Tuning a minibinder against a DUF4440 protein

The target is a DUF4440 domain-containing protein from Bacteroidota. Its site centres on loops that combine hydrophobic side chains with glycines, whose backbone is open to hydrogen bonding.

Target sequence: MTISEKIEQAITNFVKGGDNSDSVMLDNVLHKDFRVTNNGFMGTSGVTIIDKQKYLSNIKAGFFGGLPRIMKIESIDYIGNIAMVRLRLESSENYFVSYNSLVLDADNEWRIINNLAVVDTKK

Starting minibinder, 65 residues: LSEEEKRELLEELLRLRAEAIEAYERGEFDAKAHFPDATPSQVPMVFAMYLNKIRNIARKAGIKL

Co-folded model of the target and the binder:
Amino acid sequence: MTISEKIEQAITNFVKGGDNSDSVMLDNVLHKDFRVTNNGFMGTSGVTIIDKQKYLSNIKAGFFGGLPRIMKIESIDYIGNIAMVRLRLESSENYFVSYNSLVLDADNEWRIINNLAVVDTKK
Amino acid sequence: LSEEEKRELLEELLRLRAEAIEAYERGEFDAKAHFPDATPSQVPMVFAMYLNKIRNIARKAGIKL
Repeated sequence: MTISEKIEQAITNFVKGGDNSDSVMLDNVLHKDFRVTNNGFMGTSGVTIIDKQKYLSNIKAGFFGGLPRIMKIESIDYIGNIAMVRLRLESSENYFVSYNSLVLDADNEWRIINNLAVVDTKK
Repeated sequence: LSEEEKRELLEELLRLRAEAIEAYERGEFDAKAHFPDATPSQVPMVFAMYLNKIRNIARKAGIKL
């Protein structure tokens, strides 16, 4: 696989992991220091930041995830061992726009380390 | 789950969802019941998360809301 294809696979696993509430898949694709930063999360105002442990906990409890999304990767930009991906996602309830940062981890796996996102409610 | 158990769960989930929506529309949704540290500005977020949890319980049980 090319570097671009490996980065795309990591993004796909992150999206599918969320859509299927698959905390094991998410744990594998997320860097240990992963953060989600949202500005305007689900109709709220302001910035929210949660760490990997809180994100996985909300997936396991059913508060996050479990709703299928259509994914469009708008760009993949990488240099050396870092990458940035711009995404659009759409579920039946939300539009998502995000920048996902990735790093090449010590085991040579690309892992998502930041998700900076806007989540807008449809209807 | 048996078909009877699925029907009973569906009825309970619909009731919980209706109660949450009604409470939210009246400004009475208790976000701290789910997240004790919730602030007033987080009420819309917690409400959305709770509705998603209800949907996920149904999905795992093979029930459509």

Target residues are always marked as such, and all others belong to the binder. At the start, the loop residue F35 rests against target F63. On helix 2, M45 meets target F41, A48 meets target M42, and M49 meets target F63 and F64. Further along, N52, K53, R55, N56 and R59 hydrogen-bond to the backbone of the target's G62–G66 loop.

Every structure and outcome here comes from computation, with nothing measured in an assay. Each mutant is built on and compared with the template, the best design so far.

1. Does Y24F make this a better or a worse binder? Neither; it is predicted to stay comparable. Position 24 lies on helix 1 and keeps no steady contact with the target, with or without its hydroxyl. The template is unchanged.

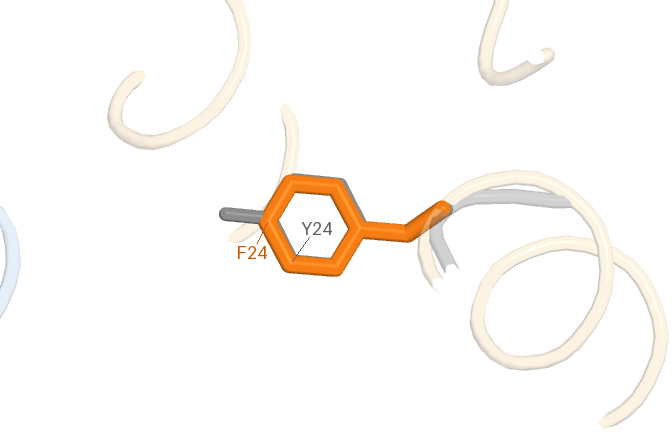
Y24F, with the old binder laid onto the new pose and no target residue near enough to draw; close-ups show old side chains in gray, new ones in orange and target residues in blue. The close-ups each come from a single predicted structure, whose polar contacts are dashed; the discussion ignores those that don't recur across predictions.

2. Is complex formation favoured or disfavoured by R55M/K60L? Disfavoured, in the prediction. Methionine keeps the contact with target L67 and reaches target E93, but cannot replace arginine's hydrogen bonds to the backbone of target G65 and G66. Binder K60, on helix 2, only grazes target K60, and leucine finds no steady partner. R59 also loses its bond to target S21, while M45 gains contact with target T48.

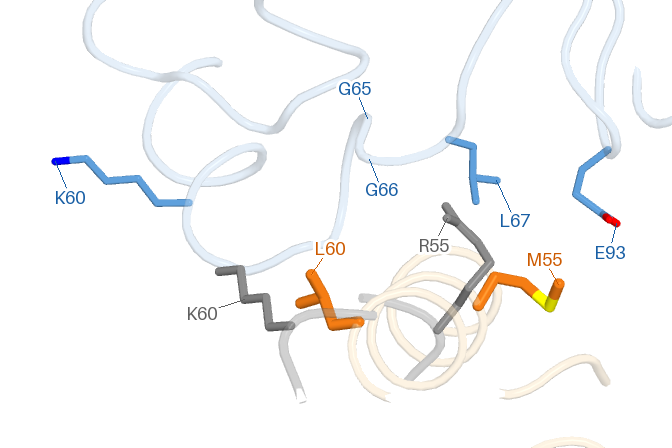
R55M/K60L with target K60, G65, G66, L67 and E93.

3. Is F35W predicted to strengthen or weaken binding? To weaken it greatly. Phenylalanine sits against target F63, whereas the tryptophan mutant cannot be placed reliably on the target. The larger ring may fit this spot poorly.

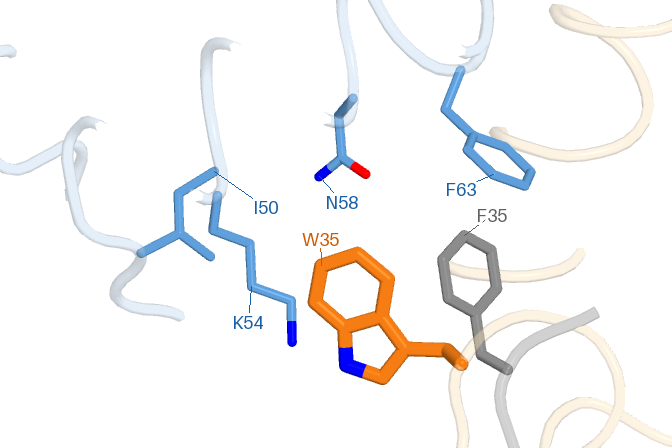
F35W with target I50, K54, N58 and F63.

4. Relative to the template, would A48K/R55M be expected to raise or lower binding? Lower it, most likely. K48 keeps alanine's contact with target M42 and adds hydrogen bonds to that residue's backbone and to target T121. However, M55 holds none of arginine's contacts, and R59 trades its bond to target S21 for contact with target L67. The losses seem to outweigh the gains.

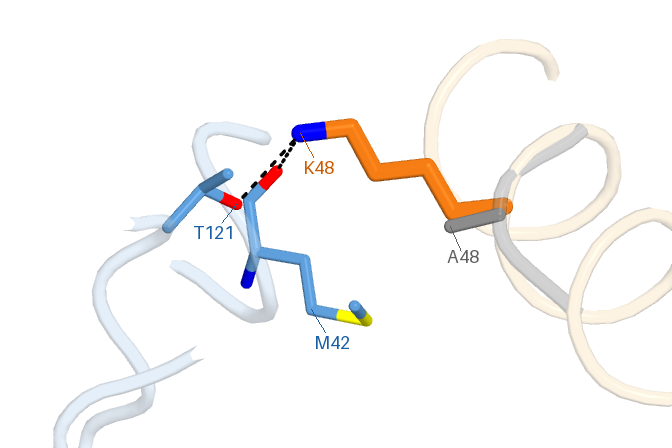
A48K with target M42 and T121.

5. Does F35D/R55F give a better or a worse binder? A far worse one, by prediction, with no dependable binding arrangement. Aspartate puts a charge where a ring met target F63, and F55 lacks arginine's hydrogen-bond donors. Either mutation could be responsible.

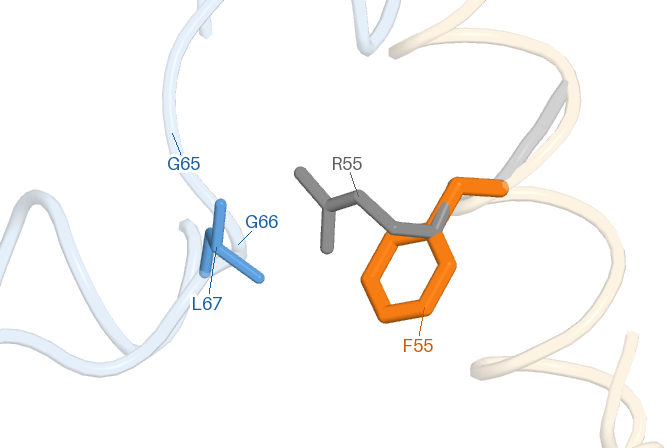
R55F, laid onto the earlier design's pose, with target G65, G66 and L67.

6. Does M49L/R55L favour or disfavour the modelled complex? It strongly disfavours it, leaving the binder's position uncertain. Branched leucine may fit target F63 and F64 less well than flexible M49, and the L55 side chain cannot hydrogen-bond to the target's loop. The two effects cannot be separated here.

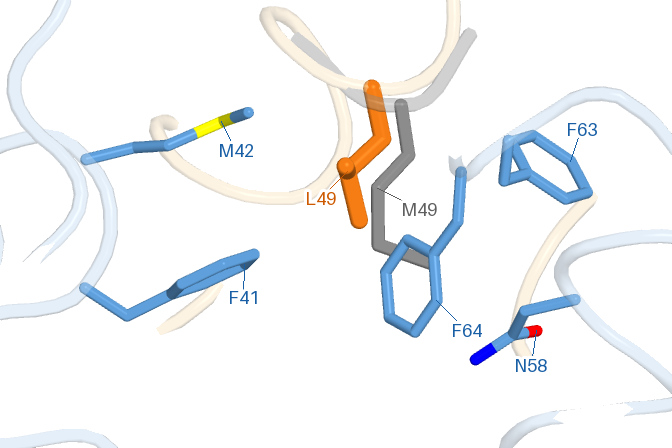
M49L with target F41, M42, N58, F63 and F64.

7. Should K53W/R59L strengthen or weaken binding? It is predicted to weaken it. W53 still lies against target G62 and F63 but loses the backbone-to-backbone hydrogen bond with target G62. L59 merely brushes target G66, where arginine bonded to that backbone and to target S21. R55 also lets go of target G66, and a new contact between M45 and target T48 apparently fails to compensate.

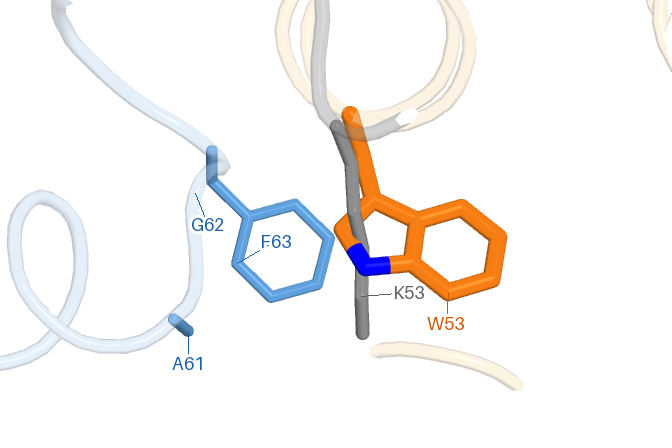
K53W with target A61, G62 and F63.

8. Would R55F alone be expected to raise or lower binding? Lower it, and by a lot. The ring keeps contact with target L67, but the bonds to target G65 and G66 disappear, as does the one from R59 to target S21. Although M49 gains contact with target F41, the result suggests that position 55 needs more than hydrophobic contact.

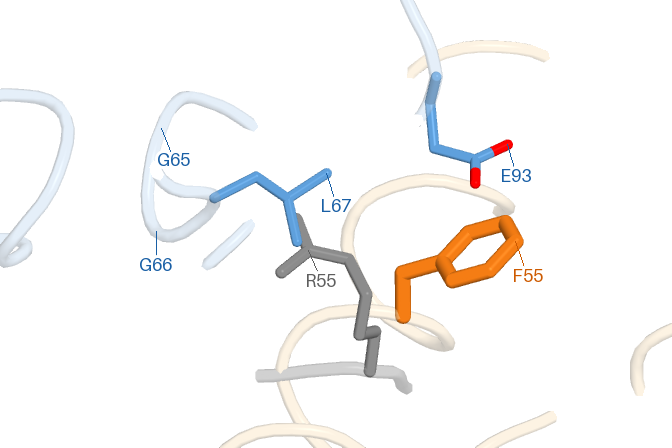
R55F with target G65, G66, L67 and E93.

9. Is F35V/M45V a better or a worse binder? It is predicted to be far worse, and no trustworthy complex emerges. Valine is hydrophobic but short, so it may fail to reach target F63 from position 35, target F41 from position 45, or both.

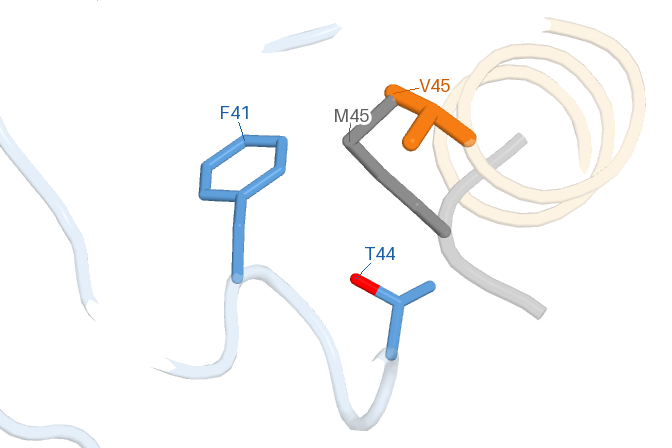
M45V with target F41 and T44.

10. Is complex formation favoured or disfavoured by F35K? Heavily disfavoured, as computed. The contact with target F63 is lost, and lysine settles on nothing in its place. This single mutation points to the pairing of the two phenylalanines as an important anchor.

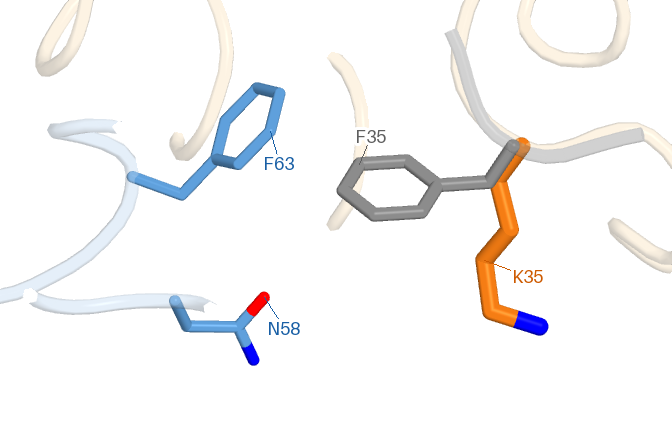
F35K with target N58 and F63.

11. Is F35M/N56S predicted to strengthen or weaken binding? To weaken it sharply, with no reliable placement on the target. Methionine offers target F63 no ring, and serine may be too short for the bonds N56 makes to the backbone of target G62 and G65. Neither mutation can be blamed alone.

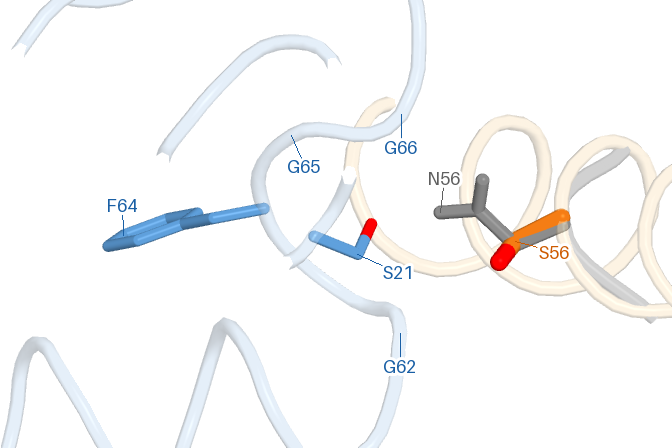
N56S, laid onto the earlier design's pose, with target S21, G62, F64, G65 and G66.

12. Would M45Q be expected to raise or lower binding? Most likely lower it substantially. M45 leans on target F41, while the mutant yields no convincing complex. Glutamine is similar in length, so its polar amide is the probable mismatch with this hydrophobic patch.

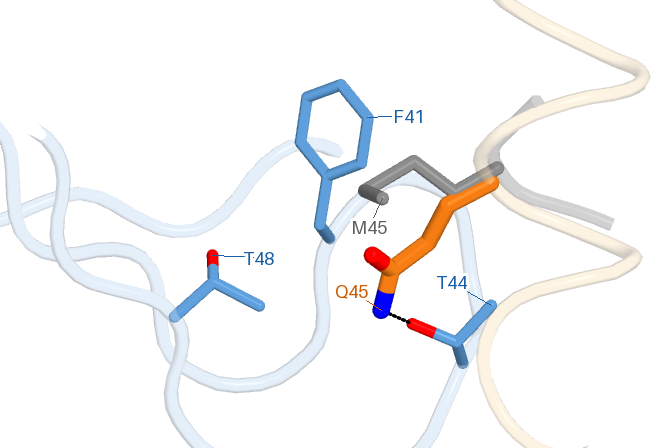
M45Q with target F41, T44 and T48.

13. Does Y50Q/K53A make a better or a worse binder? A much worse one in the prediction, and how it would sit is unclear. Y50 only skims target F63, while K53 lies along target G62 and F63. Losing both the ring and lysine's long chain may leave that loop poorly covered.

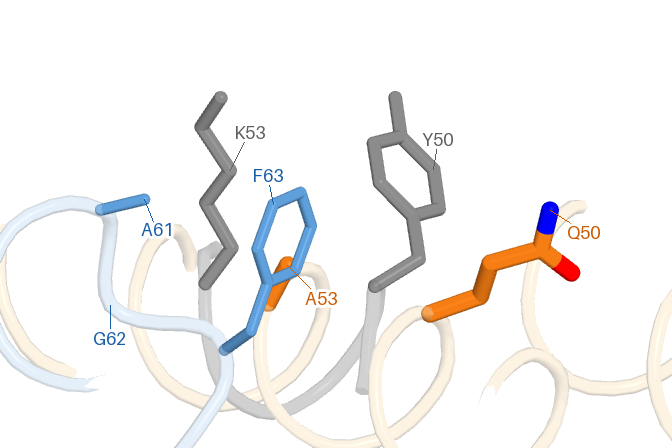
Y50Q/K53A with target A61, G62 and F63.

14. Does Y24F/A48Y favour or disfavour the modelled complex? It favours it, and this mutant becomes the template. F24 still has no steady target contact, while Y48 meets target M42 as alanine did. Since Y24F alone is neutral, A48Y probably supplies the gain, perhaps by offering the methionine a broad aromatic face.

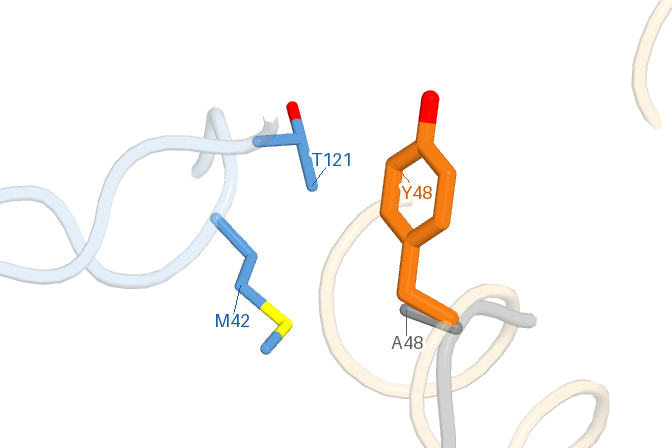
A48Y with target M42 and T121.

15. Should S41D/I57K strengthen or weaken binding? It is predicted to strengthen it, so both helix 2 mutations join the template. S41 lightly touches target T44 and S45, whereas D41 has no steady partner, nor does either residue at 57. R59 gains contact with target L67 but loses its bond to target S21, and N52 loses its bond to target G65. These contacts do not explain the improvement.

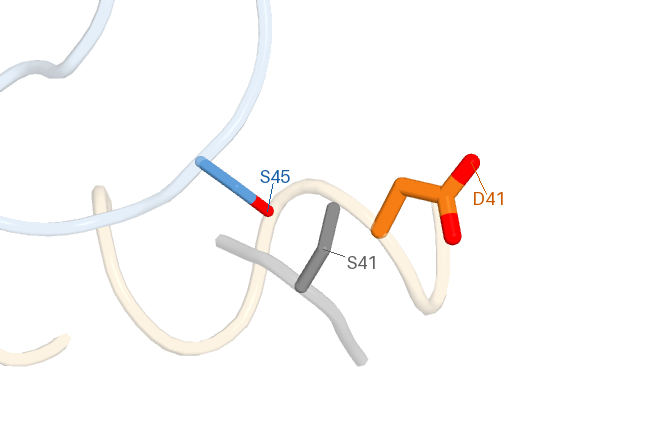
S41D with target S45.

16. Relative to this template, would N52V/R55H be expected to raise or lower binding? Lower it severely, with no dependable fit to the target. Valine lacks the amide with which N52 bonds to the backbone of target F63. R55 now bonds to target G65, touches target L67 and forms a salt bridge with target E93, a role that the shorter, mostly neutral histidine is unlikely to fill.

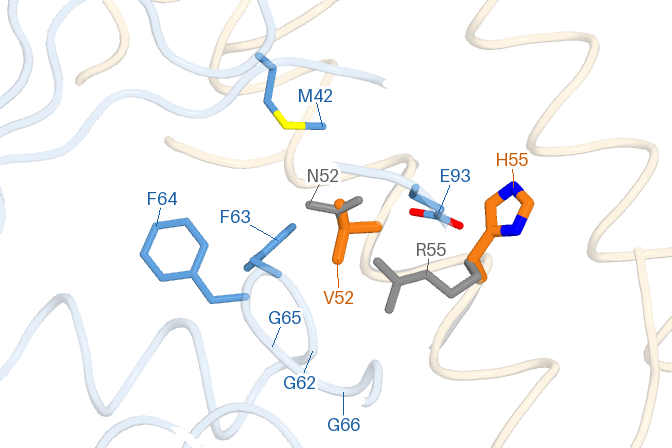
N52V/R55H, laid onto the earlier design's pose, with target M42, G62–G66 and E93.

17. Is M45E/Y50Q a better or a worse binder? Far worse, by prediction. E45 keeps methionine's contact with target F41 but loses target T48, and Q50 skims target F63 much as tyrosine does. N52 gains contact with target F63 and a bond to target G65, while R55 loses its own bond to that glycine and R59 leaves target L67. Together with M45Q, this suggests that polarity at 45 is costly, though Y50Q may contribute.

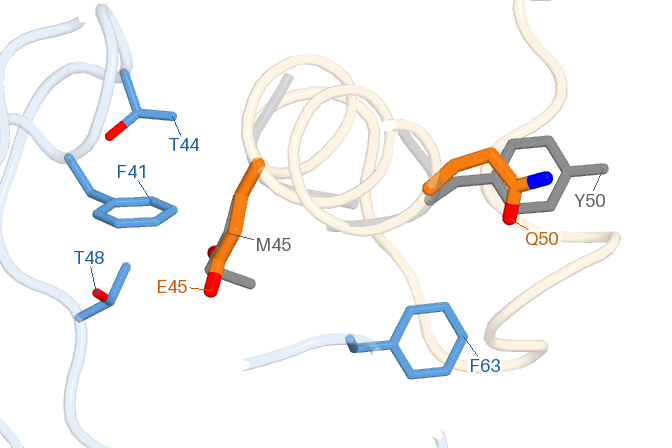
M45E/Y50Q with target F41, T44, T48 and F63.

18. Is complex formation favoured or disfavoured by R55Y? Favoured, as computed, and Y55 enters the template. Tyrosine gives up the bond to target G65 but stays against target L67 and E93, replacing the salt bridge with a hydrogen bond. The binder shifts, bringing P44 to target F41, M45 to target I50 and F47 to target M42, while K53 eases off target G62 and R59 leaves target G66 and L67. The hydroxyl may explain the contrast with R55F, although that mutant has a different template.

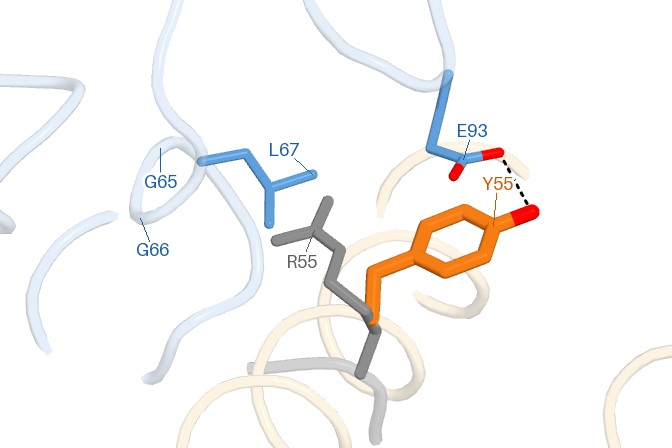
R55Y with target G65, G66, L67 and E93.

19. Is D41S/Y55R predicted to strengthen or weaken binding? To weaken it greatly, so the template stands. Position 41 stays marginal, grazing target T44 instead of target V47 and T48. Arginine touches target L67 and restores the salt bridge with target E93, but the binder shifts again. K53 regains target G62, and the contacts just acquired by P44, M45 and F47 vanish. This mirrors the previous mutant, making the loss of Y55 the likelier cause.

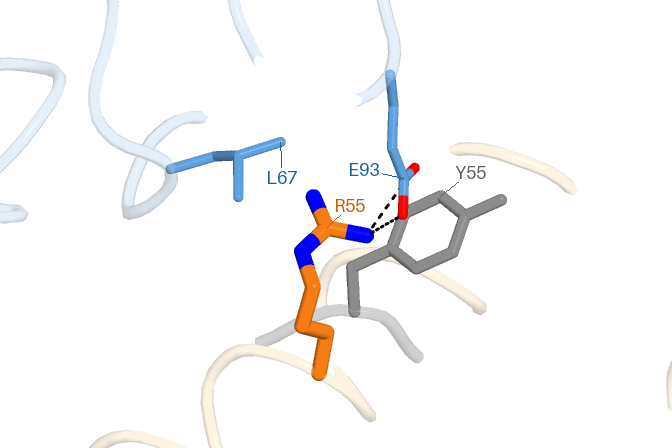
Y55R with target L67 and E93.

The best design carries Y24F/S41D/A48Y/R55Y/I57K. It is predicted to bind far better than the start, and its interface is modelled with confidence.

Final sequence: LSEEEKRELLEELLRLRAEAIEAFERGEFDAKAHFPDATPDQVPMVFYMYLNKIYNKARKAGIKL

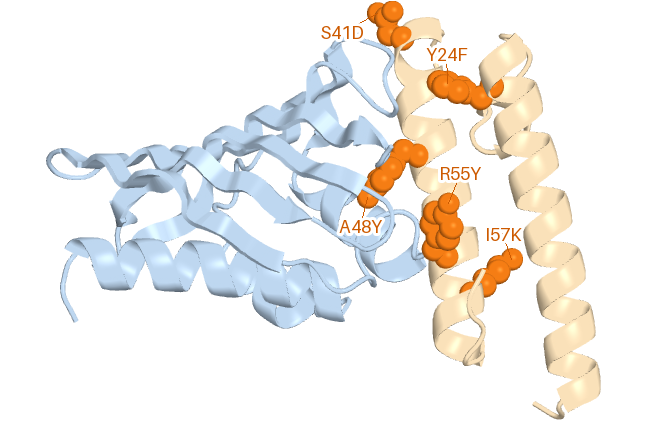
The final complex, with the target in pale blue, the binder in pale orange and side chains that differ from the start as orange spheres.

For this target, the predictions favour hydrophobic contacts beside a row of hydrogen bonds to loop backbone. Phenylalanine at 35 and methionine at 49 cover target F63, with M49 also meeting target F64. Methionine at 45 spans target F41, T48 and I50, supported by P44 and F47 against target F41 and M42 respectively. Position 48 suits a large aromatic side chain: in the final complex, Y48 touches target F41, M42, F64, N94, F96 and V119.

Further along helix 2, the predictions favour keeping N52, K53 and N56, which bond to backbone within the target's A61–G65 stretch, though none is mutated alone. Position 55 appears to need a side chain that both lies against target L67 and hydrogen-bonds, with tyrosine reaching target E93 preferred over arginine. D41 and K57 help as a pair, for unclear reasons. The predictions argue against replacing F35, making position 45 polar, putting a purely hydrophobic residue at 55, or stripping away the hydrogen bonds to the target's glycine-rich loop.